The target is a DUF1040 family protein from Bacillaceae.

Target sequence: MNEKKRETERINRMLRLFQEIWETNSDMRFFQLMDMLQREYASKKNGYGKREGFELDSKGYKFPISFVDLFYLEDNVFEEFLQEYINEVENRK

Starting nanobody, numbered sequentially along the chain: QVQLVESGGGLVQAGGSLRLSCAASGSISSFLGTGWYRQAPGKQRELVAAIFLFGGTMYADSVKGRFTLSRDNAKNTVYLQMNSLKPEDTAVYYCNVMGKPDYWGQGTQVTVSS

Predicted complex (target, then binder):
Amino acid sequence: MNEKKRETERINRMLRLFQEIWETNSDMRFFQLMDMLQREYASKKNGYGKREGFELDSKGYKFPISFVDLFYLEDNVFEEFLQEYINEVENRK
Amino acid sequence: QVQLVESGGGLVQAGGSLRLSCAASGSISSFLGTGWYRQAPGKQRELVAAIFLFGGTMYADSVKGRFTLSRDNAKNTVYLQMNSLKPEDTAVYYCNVMGKPDYWGQGTQVTVSS
Repeated sequence: MNEKKRETERINRMLRLFQEIWETNSDMRFFQLMDMLQREYASKKNGYGKREGFELDSKGYKFPISFVDLFYLEDNVFEEFLQEYINEVENRK
Repeated sequence: QVQLVESGGGLVQAGGSLRLSCAASGSISSFLGTGWYRQAPGKQRELVAAIFLFGGTMYADSVKGRFTLSRDNAKNTVYLQMNSLKPEDTAVYYCNVMGKPDYWGQGTQVTVSS
């Protein structure tokens, strides 16, 4: 066992934060919400995780894409970001 | 309440450019994020582009590389720069808040002639 074992209680905390943000953006599908939050994270954190590439269209031509890869981001860091997001939404009410 | 008003539409030849504006009638601090939508006759309204609270952007595949969002917080305005316009871009364009839009304005007509 190592010092990085993750506590289970964070699951409920993060799920409640997701729920709160989603309720503010309730017309978005779940994966649109996830894409938004990832892009917002990258924007706030100097481009962290931003990746660029190409996909092929139905005729085989390349078109540019971008996405944000947060695979290695620790939950506590992302939880803090989610709280920042909620705080900013509340400050704008 | 913050209201958003679209402007900048018009008639343009294919290959041309237009810049749409989405101006807030109140303080920009009320924005949660701004989306541009379009609706062509007989079609459903579709999200074209969005800029969110912290500046993240999203574009529909059909407009990537041709349309660019920008935001001027000092003027409470979001711009949609539309380049390399195609007849398929012909539609009424609307801007609205992201998340839970309650009101739709008149929109601004964009017509792209061949």

Every structure and binding outcome here is computed rather than measured.

## Mutant 1

Problem: Is the predicted effect of G56L/P101F on affinity positive, negative, or null?

Solution: Strongly negative. In the parent, binder G56 in CDR2 hydrogen-bonds through its backbone to target E40, while binder P101 only grazes target D27. The mutant has no reliable pose. CDR2 may need glycine's flexibility, though either mutation could be responsible. The starting design remains the parent.

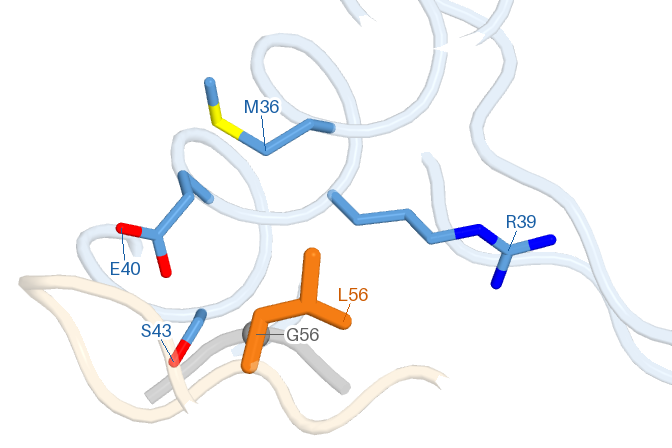
G56L near target R39 and E40, with the old residue gray, the new orange and the target's residues blue. Dashes in these pictures mark polar contacts in a single prediction; the text counts only contacts that most of the models share.

## Mutant 2

Problem: With L53Y/F54R, would the binder be expected to hold the target more firmly?

Solution: No, far less firmly. Binder L53 lies against target Y85, E88 and R92, and binder F54 against target E40, K44, F81, Y85 and E88. The mutant cannot be placed with confidence, perhaps because this partly aromatic surface prefers nonpolar partners. Neither mutation is kept.

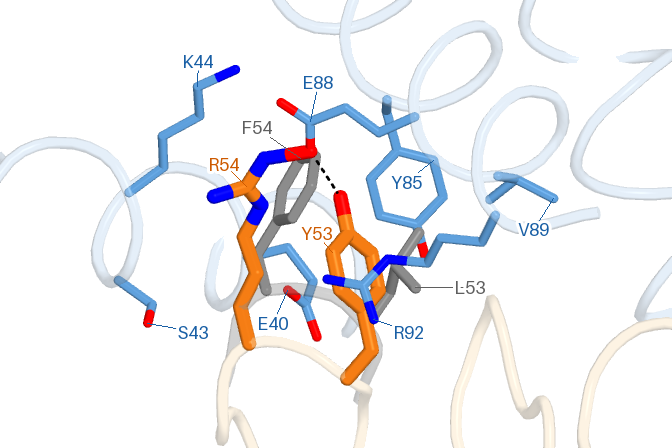
L53Y/F54R near target E40, Y85 and E88.

## Mutant 3

Problem: Rate S29T/F54Y/M58D as positive, negative, or null for predicted affinity.

Solution: Strongly negative, most likely. Binder S29 hardly reaches target R92, but F54Y adds a hydroxyl to a well-packed ring, and M58D puts an acid where methionine meets target D35 and M36. Charge repulsion could contribute, though no dependable pose emerges. The parent stays.

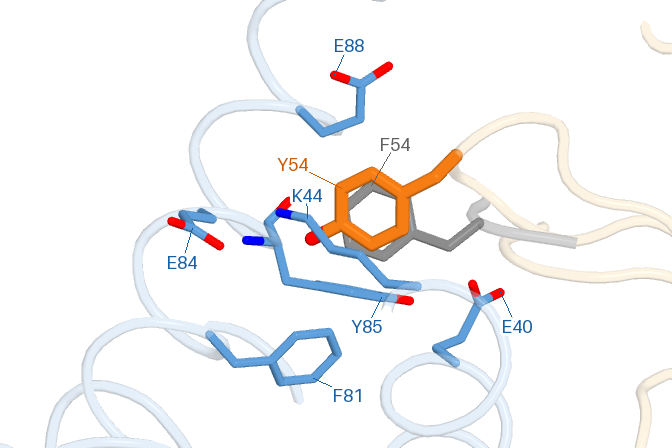
F54Y near target K44, F81 and Y85.

## Mutant 4

Problem: Would you expect L32F/F52H/G56T to destabilise the complex?

Solution: Yes, it is predicted to be greatly destabilised. Binder L32 rests on target V89, and binder F52 on target M28, M36 and E40. The mutant's placement is uncertain. A polar histidine may suit those methionines poorly, and threonine may constrain the loop. The parent stays.

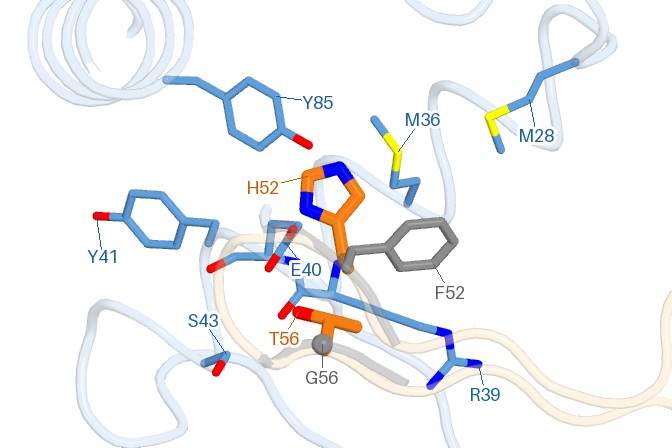
F52H/G56T overlaid on the parent's pose, near target M28, M36 and E40.

## Mutant 5

Problem: What is the expected binding outcome of F52K/L53H/T57E?

Solution: Probably much diminished binding. Binder T57 only brushes target R39, so the likelier cost is replacing the hydrophobic side chains that meet target M36 and Y85. No trustworthy pose is available to check this. The parent stays.

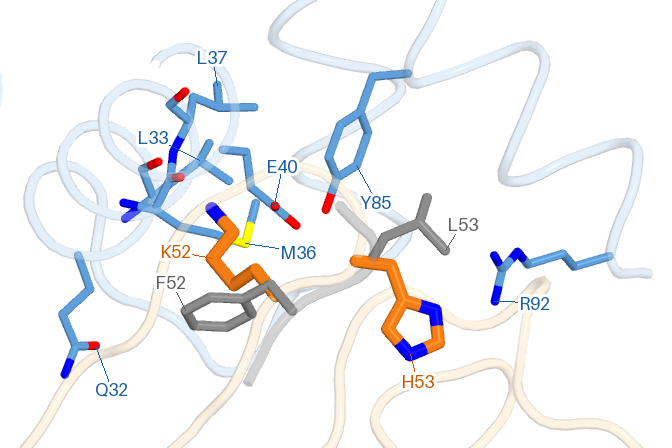
F52K/L53H overlaid on the parent's pose, near target M36, E40 and Y85.

## Mutant 6

Problem: Does L32V/F54H/G56H weaken or strengthen predicted binding?

Solution: It weakens it sharply. Valine shortens the side chain facing target V89, and histidines replace two residues whose backbones bond to target E40. With no clear pose, the cause remains open. The parent stays.

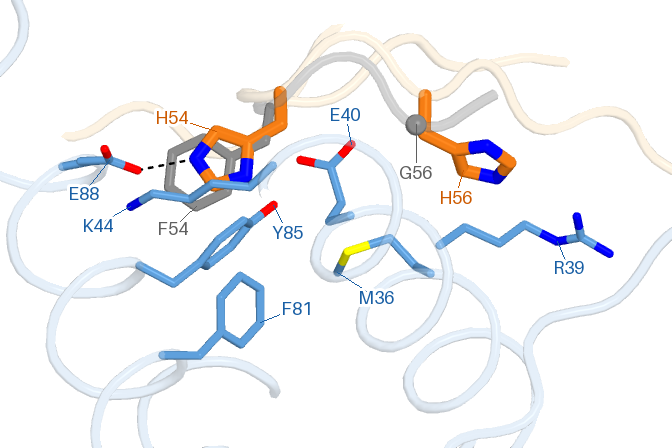
F54H/G56H near target E40, F81 and Y85.

## Mutant 7

Problem: Is the predicted effect of L53P/K100L/P101L on affinity positive, negative, or null?

Solution: Negative. Binder K100 and P101 make only glancing contacts, whereas the L53 backbone bonds to target E40. Proline lacks an amide hydrogen and may break that bond, although the mutant's contacts are uncertain. The parent stays.

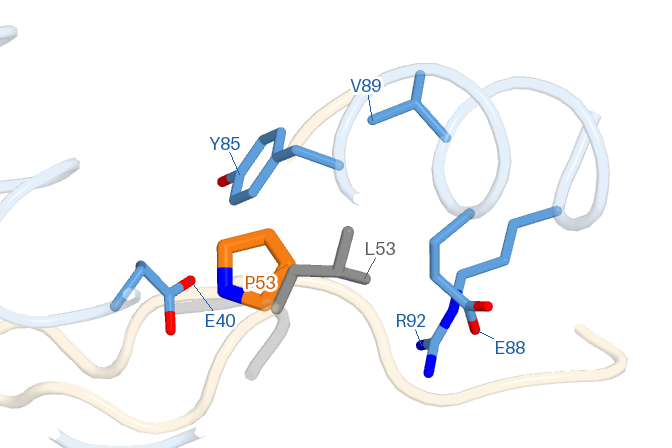
L53P overlaid on the parent's pose, near target E40 and Y85.

## Mutant 8

Problem: With S30D/T57W/M58N, would the modelled binder hold on more firmly?

Solution: No, less firmly. Binder S30 and T57 merely skim target R92 and R39, respectively. Asparagine may fail to replace methionine's packing against target D35 and M36, but there is no reliable pose to confirm it. The parent stays.

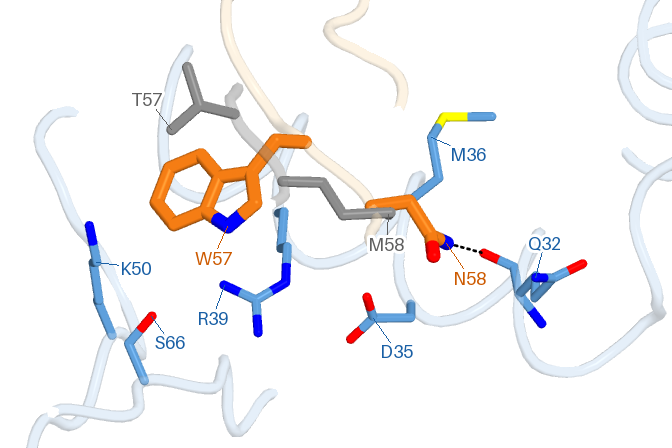
T57W/M58N near target D35, M36 and R39.

## Mutant 9

Problem: Rate M58F/D102E as positive, negative, or null for predicted affinity.

Solution: Null, most likely. Binder F58 loses target M36 and only grazes D35. Meanwhile binder E102 reaches target T24 and N25, which the shorter aspartate does not, and binder K100 settles against target T24. Gains and losses may cancel. The parent stays.

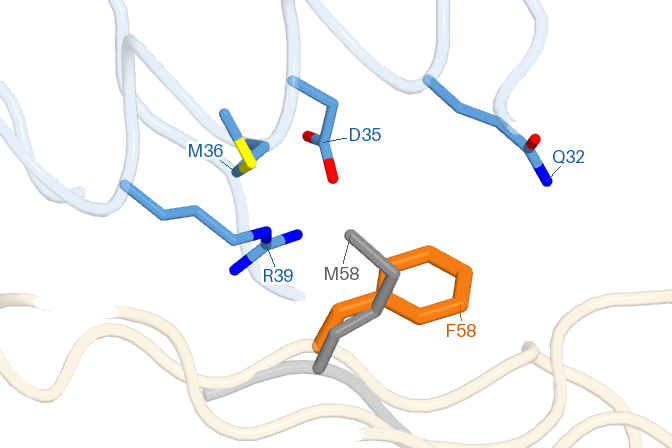
M58F near target D35 and M36.

## Mutant 10

Problem: Would you expect F52L/F54L/G56E to destabilise the complex?

Solution: Yes, severe destabilisation is predicted. The binder gives up the rings that meet target M36 and F81, and gains an acid beside target E40. Reduced packing and repulsion are both plausible, but no convincing pose appears. The parent stays.

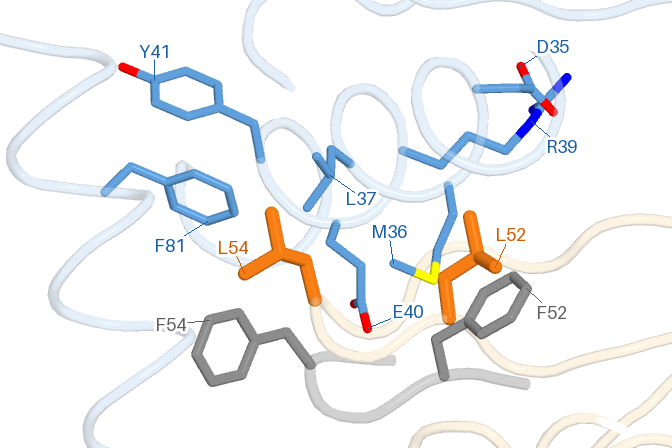
F52L/F54L overlaid on the parent's pose, near target M36, E40 and F81.

## Mutant 11

Problem: What is the expected binding outcome of F31Y/G99S?

Solution: Probably improved binding. Binder Y31 packs against target R92, which phenylalanine only brushes, and tyrosine often pairs well with arginine. Binder S99 loses glycine's backbone bond to target D27 and just grazes T24. Binder L32 shifts from target V89 to M36 and Y85, while binder L53 picks up target V89. The new packing may outweigh the lost bond, though neither mutation is tested alone. This mutant becomes the parent.

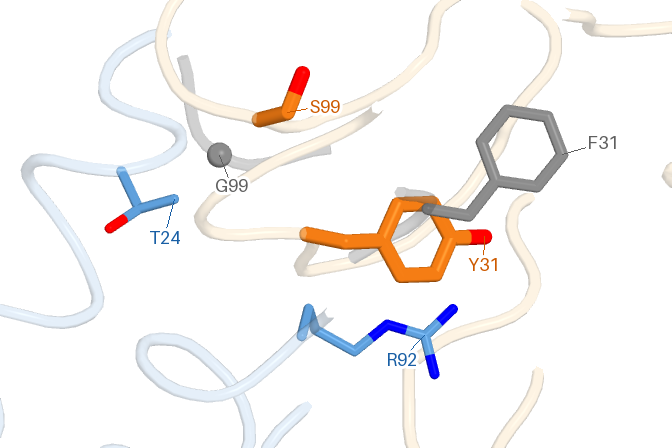
F31Y/G99S near target T24 and R92, with the old binder overlaid on the new pose.

## Mutant 12

Problem: Does L32Q/F52K weaken or strengthen predicted binding?

Solution: It weakens it greatly. Binder L32 and F52 both lean on target M36, whose nonpolar side chain probably suits an amide and a charge poorly. The mutant finds no dependable pose, and the parent stays.

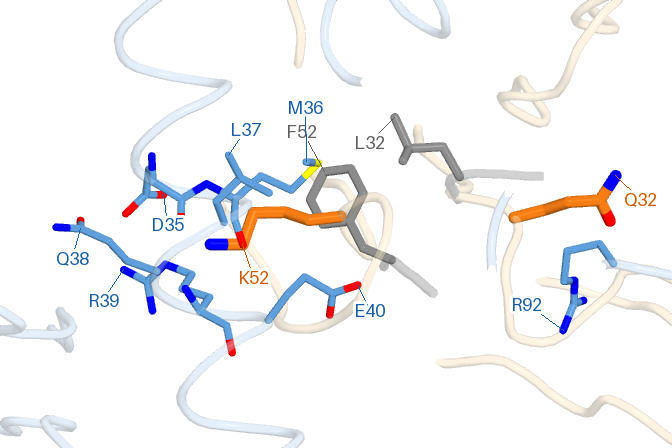
L32Q/F52K overlaid on the parent's pose, near target M36 and E40.

## Mutant 13

Problem: Is the predicted effect of G56A/K100D on affinity positive, negative, or null?

Solution: Negative. Binder A56 keeps the backbone bond to target E40 and adds packing against R39 and E40. However, binder D100 loses lysine's contact with target T24, and binder L32 trades target Y85 for T24. The cost may lie in the lost lysine or a stiffer CDR2. The parent stays.

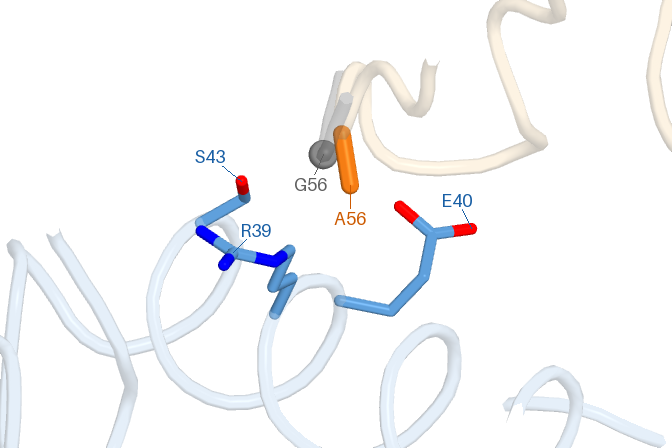
G56A near target R39, E40 and S43.

## Mutant 14

Problem: With S29P/S30K/P101D, would the binder be expected to hold on more firmly?

Solution: Yes, more firmly. Where serine makes only faint contacts, binder K30 lies along target V89 and E90 and forms a salt bridge with E90. Binder positions 29 and 101 have no steady contact before or after. Binder L32 gains target I21, T24 and N25 but leaves Y85, and binder F52 leaves target M28. The salt bridge is a plausible contributor, though proline may also shape CDR1. All three mutations pass into the new parent.

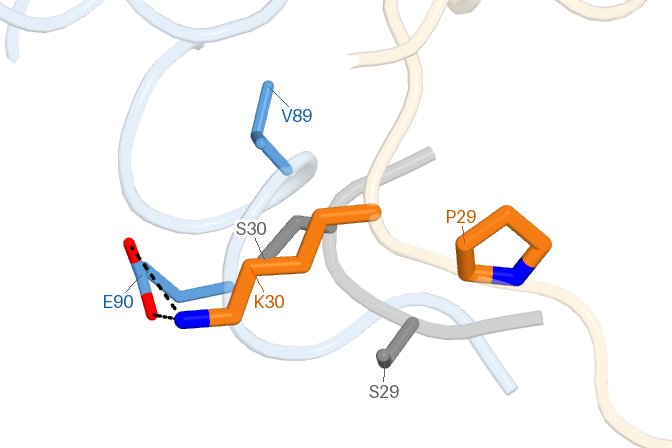
S29P/S30K with target V89 and E90.

## Mutant 15

Problem: Rate L32I/F54L/D102G as positive, negative, or null for predicted affinity.

Solution: Strongly negative, most likely. Binder I32 loses target I21, and binder L53 loses a backbone bond to target R92. Yet binder L54 keeps phenylalanine's partners, position 102 still has no steady contact, and a like-charge approach between binder R71 and target R92 disappears. The contacts do not fully explain so large a drop. The parent stays.

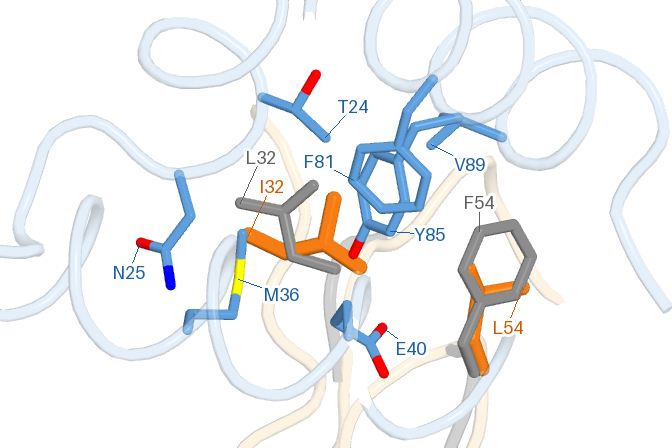
L32I/F54L near target M36, F81 and Y85.

## Mutant 16

Problem: Would you expect K30S/L32Y/M58L to destabilise the complex?

Solution: Yes, the modelled complex is far less stable. Binder S30 loses the salt bridge to target E90. Binder Y32 swaps target N25 and M36 for Y85 and V89, and binder L58 retains only target Q32. Backbone bonds to target R92 and T24 also vanish. These losses apparently outweigh a new bond to target R39 and regained packing on M28. The parent stays.

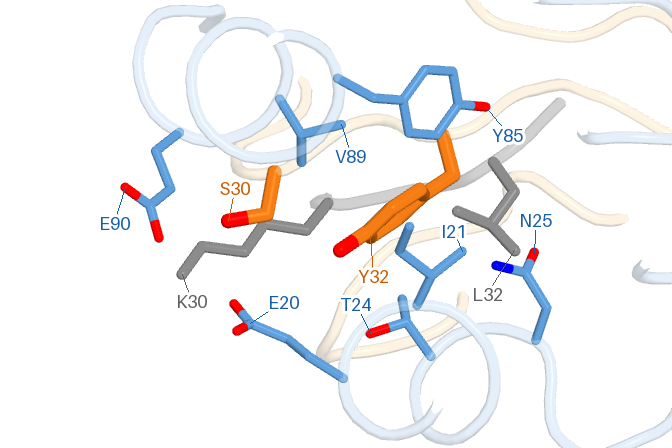
K30S/L32Y near target Y85, V89 and E90.

## Mutant 17

Problem: What is the expected binding outcome of P29S/F54L/G56A?

Solution: Probably much diminished binding. Binder S29 gains a backbone bond to target R92, and binder A56 packs against target R39 and E40. But binder L54 loses target S43 and E88, binder K30 loses its salt bridge, and binder Y31 no longer packs against target R92. Both loops seem disturbed, and no single mutation can be blamed. The parent stays.

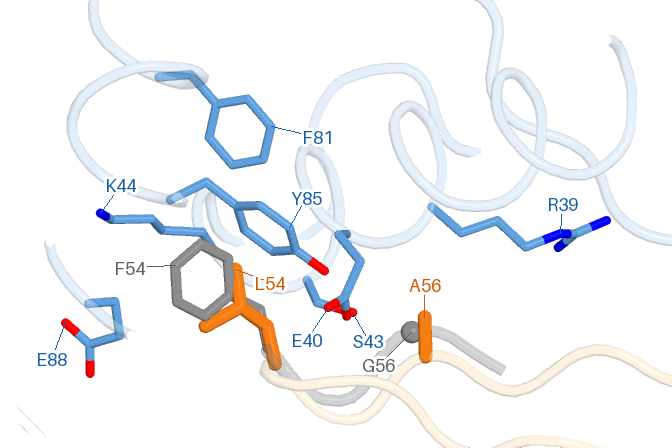
F54L/G56A near target E40, S43 and E88.

## What the predictions favor

The best design is mutant 14, carrying S29P/S30K/F31Y/G99S/P101D. It is predicted to bind far better than the start, with moderate confidence in its interface.

Final sequence: QVQLVESGGGLVQAGGSLRLSCAASGSIPKYLGTGWYRQAPGKQRELVAAIFLFGGTMYADSVKGRFTLSRDNAKNTVYLQMNSLKPEDTAVYYCNVMSKDDYWGQGTQVTVSS

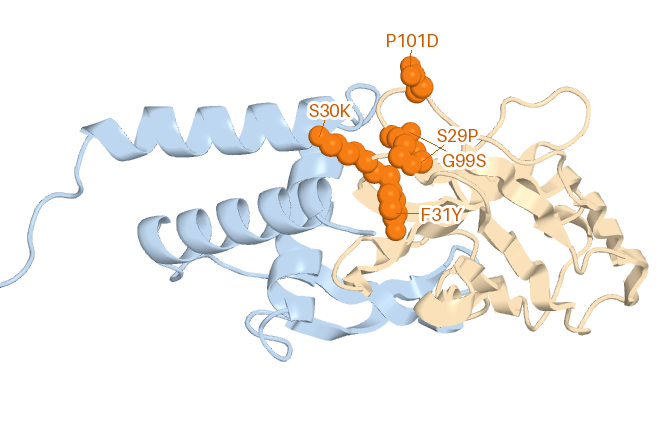
The final complex, with the target pale blue, the binder pale orange and side chains changed from the start as orange spheres.

The predictions favor an intact CDR2. Hydrophobic F52, L53 and F54 cover target M36, F81 and Y85, while the backbone of binder residues 53 to 56 bonds to target E40. Binder M58 extends the packing, although phenylalanine there is tolerated alongside D102E.

In CDR1, they favor lysine at 30 for target E90, tyrosine at 31 for target R92, and leucine at 32 for target I21 and M36. Every mutant combines mutations, so these individual preferences are inferences.

The changes to avoid, by these predictions, are polar or charged residues at binder positions 32, 52 to 54 and 58, proline at 53, leucine in place of the ring at 54, and replacement of the glycine at 56.